# Design review: a minibinder for a Buttiauxella phage protein

The target was a phage protein from Buttiauxella; the sequence used may be only one domain of it.

Target sequence: MNDQQIQQMQQVIVTLENDNAILVRMLSDANNNKQVLKSYCEQYAAKIQEMEKQIQALQPVQPEAVPA

Starting binder, 84 residues: SSPEEALRAYAARMKRSFQELVRRQIARVERILDDAEDDGDGDSPAARRERRKLRRLRRLARRLERAEAPREIAALFQEYVDIL

Here is the predicted structure of the unmutated complex.
């Protein structure tokens, strides 16, 4: 792993930590409002999927099934 | 140190925060049921609904404790919304 990948990963970690703290605070405030809570939960799920795609794009290795 | 480890670390922090959210909701439903018992309404249809919700929340909390994958945690979070 090179220095650019390390720095990019550190930025991802910081972004995720900041987003996590904000999202948890928002969820705690919304815990008594099901419609708002549902919206935040959907945003969290979408963010996880987006982050998985971004991280996978930083990794050229493909541990998945066959490139046949 | 890998990007996959970074996402797992993020998911672990979200898991802890989500566990706190579920714990608070369980305590809230327990208080509602305690108040219903004190008022003599412990077997009302409303109390039975809250008791079913409590069982679902407790089961979800146990599944969340074992969940490690970010997508698994996200799915449990959406299931939590459905319970509420």
């Amino acid at each position: 792993m090179n220095d650019q990948q390390i720095q990019q990963m550190q930025q991802v970690i910081v972004t995720l930590e900041n987003d996590n703290a904000i999202l948890v605070r928002m969820l705690s405030d919304a815990n008594n409002n099901k419609q708002v809570l549902k919206s935040y939960c959907e945003q969290y799920a979408a963010k996880i999927q987006e982050m998985e795609k971004q991280i996978q794009a930083l990794q050229p290795v493909q541990p998945e099934a066959v490139p046949a | 140190s890998s990007p996959e480890e970074a996402l797992r670390a993020y998911a672990a922090r979200m898991k802890r925060s989500f566990q706190e959210l579920v714990r608070r909701q369980i305590a809230r439903v327990e208080r509602i049921l305690d108040d219903a018992e004190d008022d003599g309404d412990g077997d009302s249809p409303a109390a039975r609904r809250e008791r079913r919700k409590l069982r679902r929340l407790r089961r979800l909390a146990r599944r969340l404790e074992r969940a490690e994958a970010p997508r698994e945690i996200a799915a449990l979070f959406q299931e939590y919304v459905d319970i509420l």

Every structure and every outcome below was computed, the outcomes from scores of the modelled interface, and nothing was measured by experiment.

## 1. L7A

The first candidate changed Leu7, in the binder's first helix, to alanine. What L7A did, basically, was reduce predicted binding. The model gave no dependable placement of the binder on the target, before or after, so no contacts could be read at this position. Alanine offers much less greasy surface than leucine, which may be the reason. The mutation was dropped, and the starting sequence remained the working design.

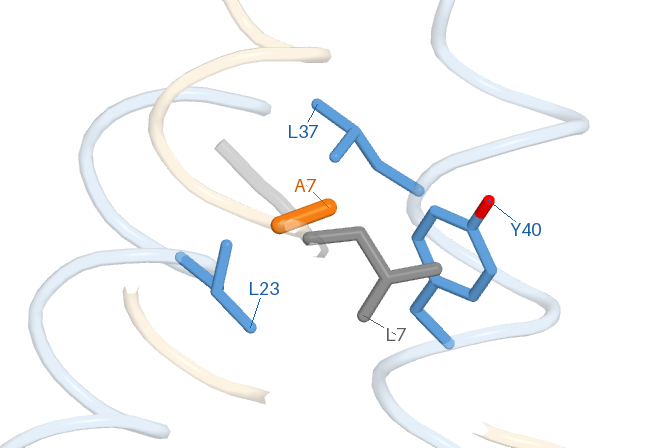
L7A, with the old side chain in gray, the new one in orange and the target's Leu23, Leu37 and Tyr40 in blue; the old binder is laid onto the new pose. Each close-up shows one of several predicted models, with close polar atoms joined by dashes; the description keeps to bonds found in a majority of the models.

## 2. R13K

This candidate changed Arg13, also in the binder's first helix, to lysine. With R13K made, the binder was predicted to bind the target about equally well. The placement was still unreliable, so there was no contact to compare. Both side chains are long and positively charged, which probably explains the small effect. The working design stayed as it was.

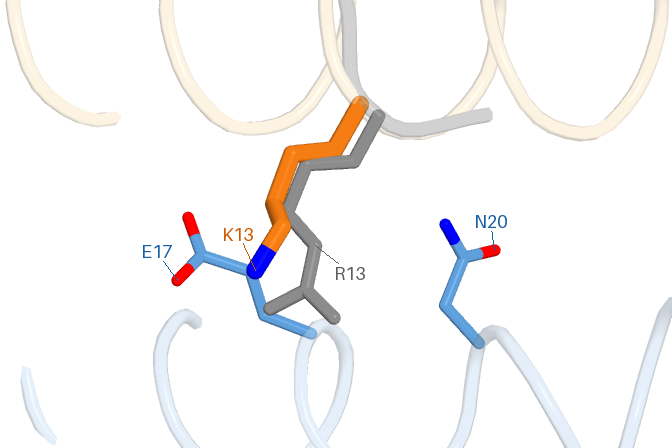
R13K, shown near the target's Glu17 and Asn20.

## 3. D82W

Here Asp82, near the end of the binder's third helix, became tryptophan. Logged against the working design, D82W was predicted equivalent. That is a drastic swap, from a small negative side chain to a large aromatic one, and the model offered no trustworthy contacts to explain why it mattered so little. The mutation was not carried forward.

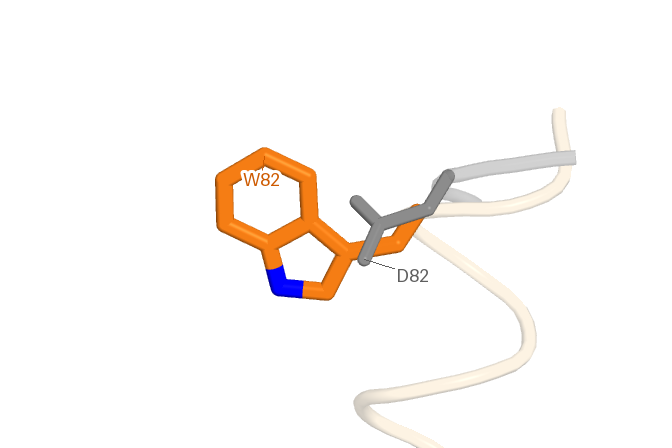
D82W, with no target residue close enough to be drawn.

## 4. S1T

The candidate replaced Ser1, in the loop at the start of the binder, with threonine. What S1T did, basically, was leave predicted binding as it was. Contacts were again unavailable. Serine and threonine are both small and carry a hydroxyl, so a muted response is unsurprising. Ser1 was kept.

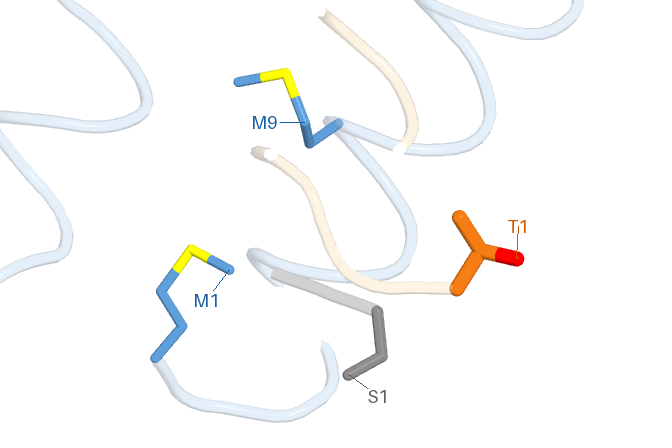
S1T, shown near the target's Met1 and Met9.

## 5. P3S, F77Q, V81Q and L84R

Four mutations were made together: P3S in the binder's first helix, F77Q and V81Q in the third, and L84R in the closing loop. With all four in place, the binder was predicted to bind the target worse. Each replaced a nonpolar side chain with a polar or charged one, and that shared loss of greasy surface may be why. With no reliable placement and no single-mutation comparison, the blame could not be assigned to any one of them. All four were dropped.

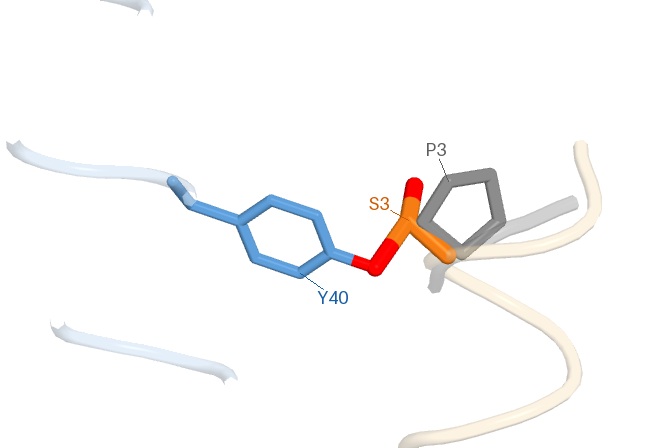
P3S, with the old binder laid onto the new pose and the target's Tyr40 drawn.

## 6. F77Y

This candidate changed Phe77, in the middle of the binder's third helix, to tyrosine. Logged against the working design, F77Y was predicted far better. The old design had no reliable placement; the new one had readable contacts. The binder's Tyr77 hydrogen-bonded to the target's Asn20 and packed against its Leu23, Leu27, Cys41 and Tyr44. The likely benefit is that tyrosine keeps an aromatic ring for the greasy neighbors while adding a hydroxyl for a polar one. F77Y joined the working design.

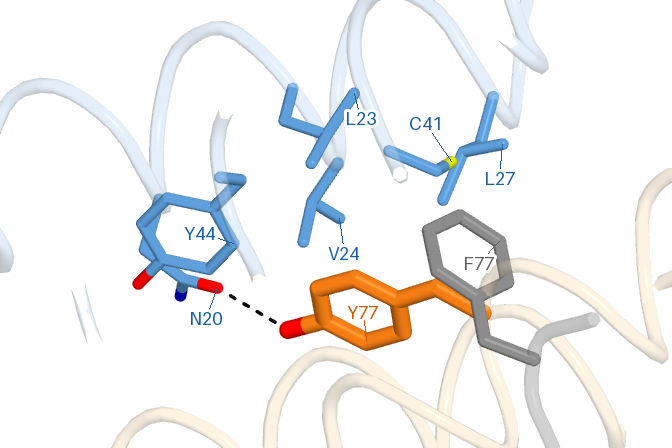
F77Y, shown with the target's Asn20, Leu23, Val24, Leu27, Cys41 and Tyr44.

## 7. S2Q, L7E, A74E and D82S

Four mutations came together again: S2Q in the binder's opening loop, L7E in its first helix, and A74E and D82S in its third. What the set did, basically, was reduce predicted binding by a large margin. In the working design, the binder's Leu7 packed against the target's Met51, Ala74 sat against Ala45, and Asp82 formed a salt bridge with Lys38. Ser2 had no lasting contact. The candidate lost its reliable placement altogether. Putting negative charge at two nonpolar contacts while removing a salt bridge is a plausible cause, but the shares cannot be separated. None was kept.

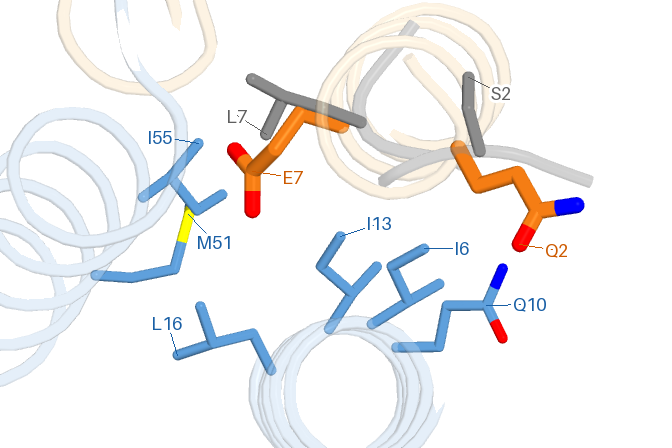
L7E and S2Q, laid onto the earlier design's pose, with the target's Ile6, Gln10, Ile13, Leu16, Met51 and Ile55.

## 8. Y10Q

The candidate changed Tyr10, in the binder's first helix, to glutamine. With Y10Q made, the binder was predicted to bind the target far worse. Tyr10 had packed against the target's Ile13, Leu16, Glu17 and Met51 and hydrogen-bonded to its Tyr44. With glutamine, no reliable placement remained. Glutamine is polar but has no aromatic ring, so the lost packing surface is a reasonable explanation. Tyr10 stayed.

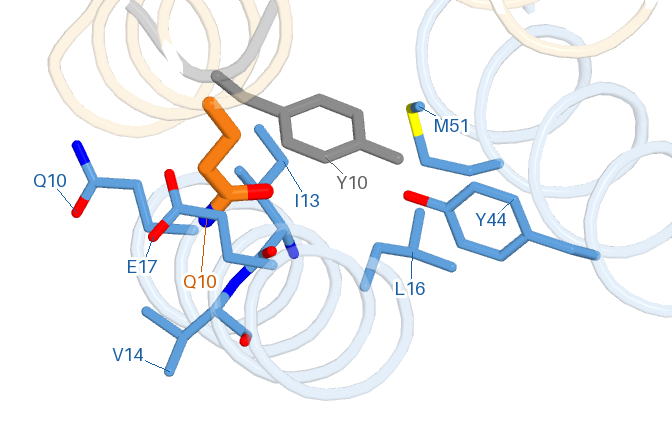
Y10Q, laid onto the earlier design's pose, with the target's Gln10, Ile13, Val14, Leu16, Glu17, Tyr44 and Met51.

## 9. E4A, A6L, R71S and Q78I

This candidate combined E4A and A6L in the binder's first helix with R71S and Q78I in its third. Logged against the working design, the set was predicted better. Position 4 gave up its packing on the target's Gln59. Position 6 went from a marginal touch on Ile13 to real packing there. Arg71 had made a salt bridge with the target's Glu52; Ser71 instead hydrogen-bonded to it through both backbone and side chain. Ile78 kept Cys41 and added Lys38 and Glu42. Elsewhere, the binder's Tyr10 gained a hydrogen bond to the backbone of Leu16 and packing on Ile48.

The added greasy surface at positions 6 and 78 may have helped, but no candidate tested the four separately. All four entered the working design.

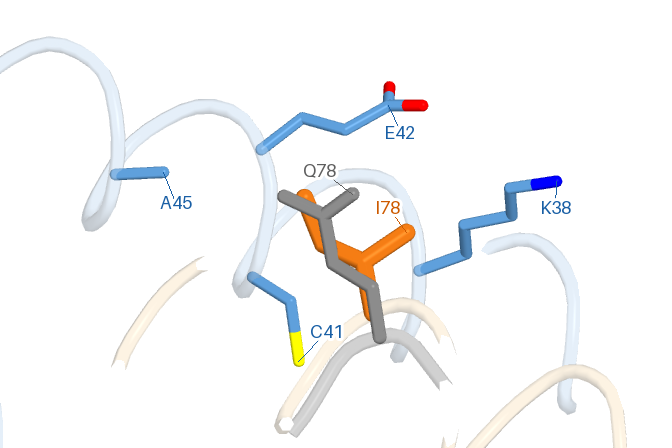
Q78I, shown with the target's Lys38, Cys41, Glu42 and Ala45.

## 10. Y77F

Here the binder's Tyr77 was returned to phenylalanine, now with the other accepted mutations in place. What Y77F did, basically, was reduce predicted binding by a large margin. Phe77 still packed against the target's Leu27, Cys41 and Tyr44, and picked up Val24, but it lost Leu23 and the hydrogen bond to Asn20. Met14 of the binder also gained packing on Ile48. Since the two side chains differ only by a hydroxyl, the missing polar contact is the likeliest reason. Tyr77 stayed.

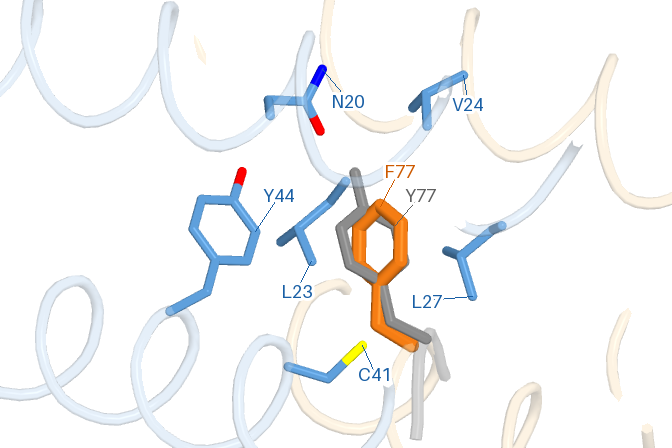
Y77F, shown with the target's Asn20, Leu23, Val24, Leu27, Cys41 and Tyr44.

## 11. Y77W

The same binder position was changed to tryptophan. With Y77W made, the binder was predicted to bind the target far worse. Trp77 packed against the target's Leu23, Val24, Leu27 and Cys41, but lost Tyr44 and the hydrogen bond to Asn20. Other binder contacts went too: Leu6 with Ile13, and both Tyr10 and Pro70 with Ile48. The gain of Met14 on Ile48 did not make up for this. Tryptophan's greater bulk may have disturbed the neighboring packing. The mutation was dropped.

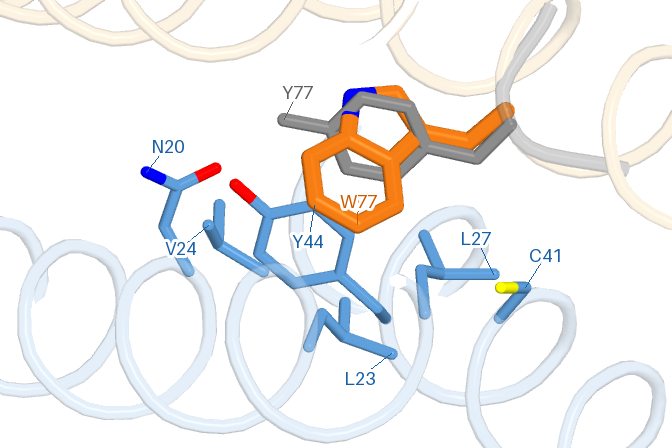
Y77W, shown with the target's Asn20, Leu23, Val24, Leu27, Cys41 and Tyr44.

## 12. A74K

This candidate changed Ala74, in the binder's third helix, to lysine. Logged against the working design, A74K was predicted far worse. Ala74 had packed against the target's Ala45, one small nonpolar side chain against another. With lysine there, the reliable placement disappeared. A long, charged side chain probably could not be accommodated at so close a contact. Ala74 was retained.

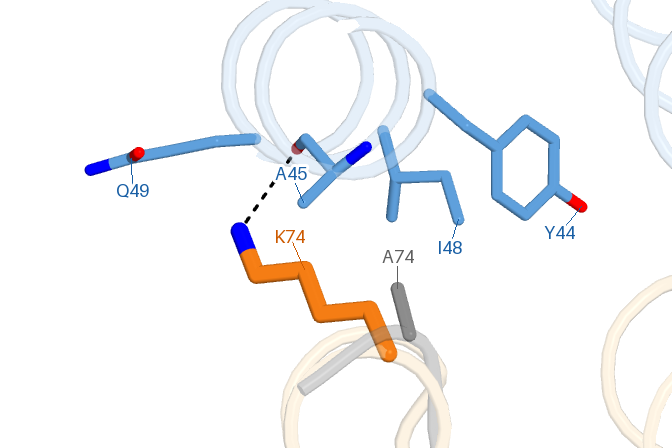
A74K, shown with the target's Tyr44, Ala45, Ile48 and Gln49.

## 13. Y10H

The binder's Tyr10 was changed to histidine. What Y10H did, basically, was boost predicted binding. His10 kept the hydrogen bond to the target's Tyr44 and the packing on Leu16 and Glu17. It gave up Ile48 and the hydrogen bond to the backbone of Leu16, but gained Asn20. Elsewhere in the binder, the backbone of Ser1 hydrogen-bonded to Gln10, Pro3 packed on Ile6, and Ser17 packed on Val24.

Histidine is smaller than tyrosine yet still aromatic and polar, which may have let the rest of the helix settle more closely. Y10H was carried forward.

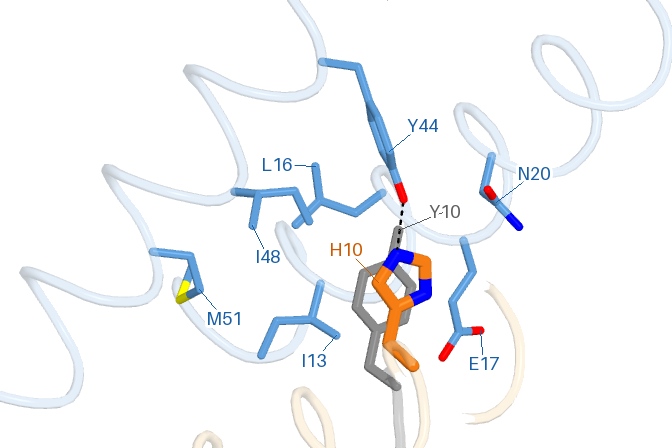
Y10H, shown with the target's Ile13, Leu16, Glu17, Asn20, Tyr44, Ile48 and Met51.

## 14. R24K

The candidate changed Arg24, toward the end of the binder's first helix, to lysine. With R24K made, the binder was predicted to bind the target about equally well. Arg24 had only grazed the target's Ser28, and Lys24 made no lasting contact. The binder's His10 also lost its packing on Leu16, without visible consequence. With the charge preserved and so little contact at stake, a neutral result makes sense. Arg24 was kept.

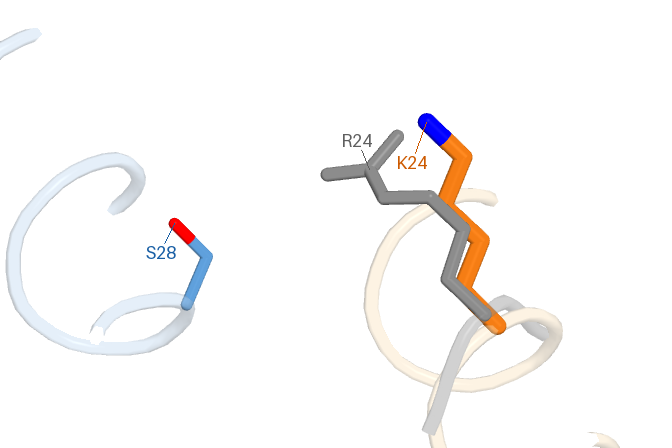
R24K, shown near the target's Ser28.

## 15. S1Q, L6E, H10N and Y77Q

Four binder mutations were combined: S1Q in the opening loop, L6E and H10N in the first helix, and Y77Q in the third. Logged against the working design, the set was predicted worse. Gln1 kept its backbone hydrogen bond to the target's Gln10. Glu6 still packed on Gln10 and Ile13 and added a hydrogen bond to Gln10. Asn10, however, kept only Glu17, losing Leu16, Asn20 and the hydrogen bond to Tyr44. Gln77 held its hydrogen bond to Asn20 and its packing on Leu27, but lost Cys41 and Tyr44.

New packing by Leu7, Arg13 and Met14 did not compensate. Losing two aromatic rings at once is a likely factor, though the set cannot show which mutation mattered most. None was kept.

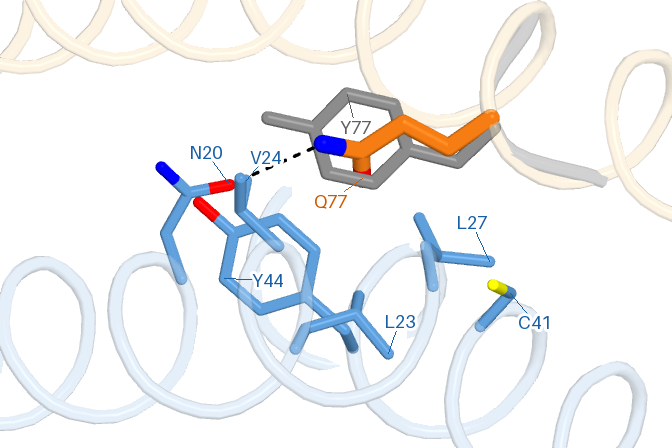
Y77Q, shown with the target's Asn20, Leu23, Val24, Leu27, Cys41 and Tyr44.

## 16. L84F

This candidate changed Leu84, the binder's final residue, to phenylalanine. What L84F did, basically, was leave predicted binding as it was. Before and after, position 84 met the target's Lys34 through a backbone hydrogen bond, which does not depend directly on the side chain. That probably explains the tolerance. The binder's Leu21 lost its packing on Val24, with no clear effect. Leu84 stayed.

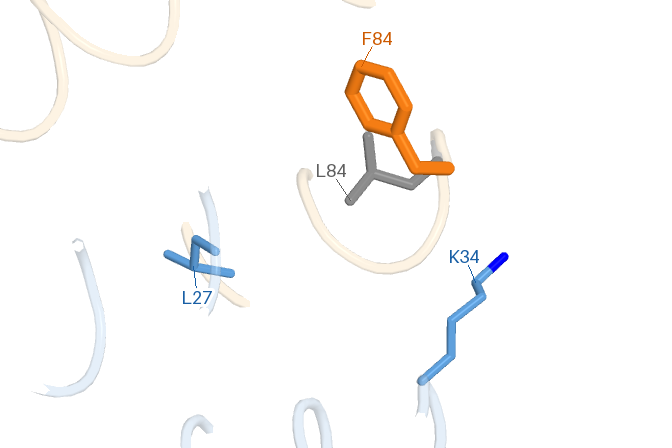
L84F, shown with the target's Leu27 and Lys34.

## 17. M14F

Met14, in the binder's first helix, was changed to phenylalanine. With M14F made, the binder was predicted to bind the target far worse. Phe14 kept the packing on the target's Tyr44 and even added Asn20, so its own contacts do not explain the drop. The losses lay elsewhere in the binder: Ser17 and Leu21 both came away from Val24, and Pro70 from Ile48, while Ala74 gained Ile48. A rigid ring in place of a flexible chain may have upset the surrounding fit. Met14 was kept.

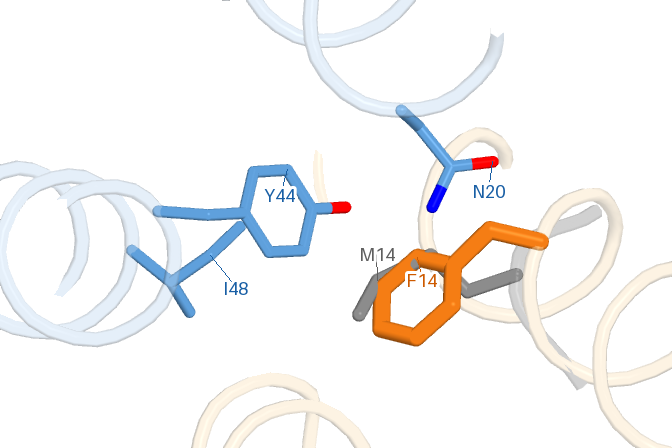
M14F, shown with the target's Asn20, Tyr44 and Ile48.

## The final design

The best design was the one reached with Y10H, which also carried F77Y, E4A, A6L, R71S and Q78I. It was predicted far better than the starting binder, with a confident modelled interface.

Final binder: SSPAELLRAHAARMKRSFQELVRRQIARVERILDDAEDDGDGDSPAARRERRKLRRLRRLARRLERAEAPSEIAALYIEYVDIL

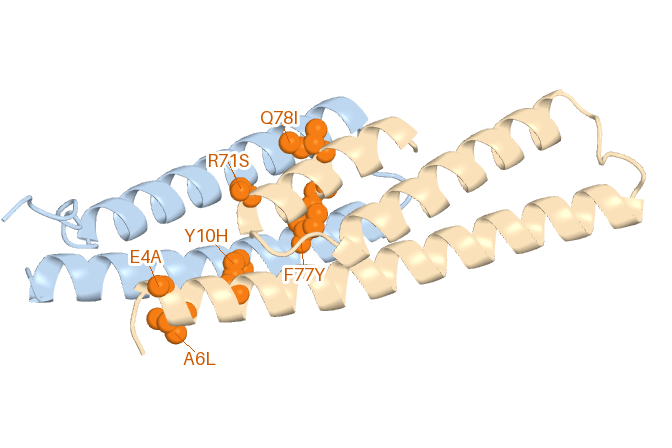
The whole final complex, with the target in pale blue, the binder in pale orange and the side chains that differ from the start as orange spheres.

## What this target wants from a binder

The predictions favored two binder helices, the first and third, lying against a largely greasy helical surface with a few polar points that needed partners.

Position 77 carried the clearest lesson. It wanted tyrosine: an aromatic ring for Leu27, Cys41 and Tyr44, plus a hydroxyl for Asn20. Phenylalanine and tryptophan, each tested alone, were both predicted far worse. Position 10 favored a compact aromatic with polar character, histidine over tyrosine, while glutamine was strongly disfavored.

Position 74 called for something small, since lysine alone cost the placement. Position 14 favored flexible methionine over phenylalanine. Leucine looked preferable to alanine at position 7, where it finally packed on Met51, Glu52 and Ile55, although that comparison was made before the placement was reliable.

Other preferences are less certain. Leucine at 6, serine at 71 and isoleucine at 78 arrived together with alanine at 4, so their separate worth is unknown. Valine at 81 packed on Lys34, Leu37 and Lys38, but was challenged only within a set. Aspartate at 82 paired with Lys38 in the final model, yet its early swap to tryptophan was neutral.

Conservative changes at positions 1, 13 and 24 made little predicted difference, nor did phenylalanine at 84. The predictions advise against placing charge in the close nonpolar contacts, trading away the aromatics at 10 and 77, or adding bulk where the helices already fit tightly.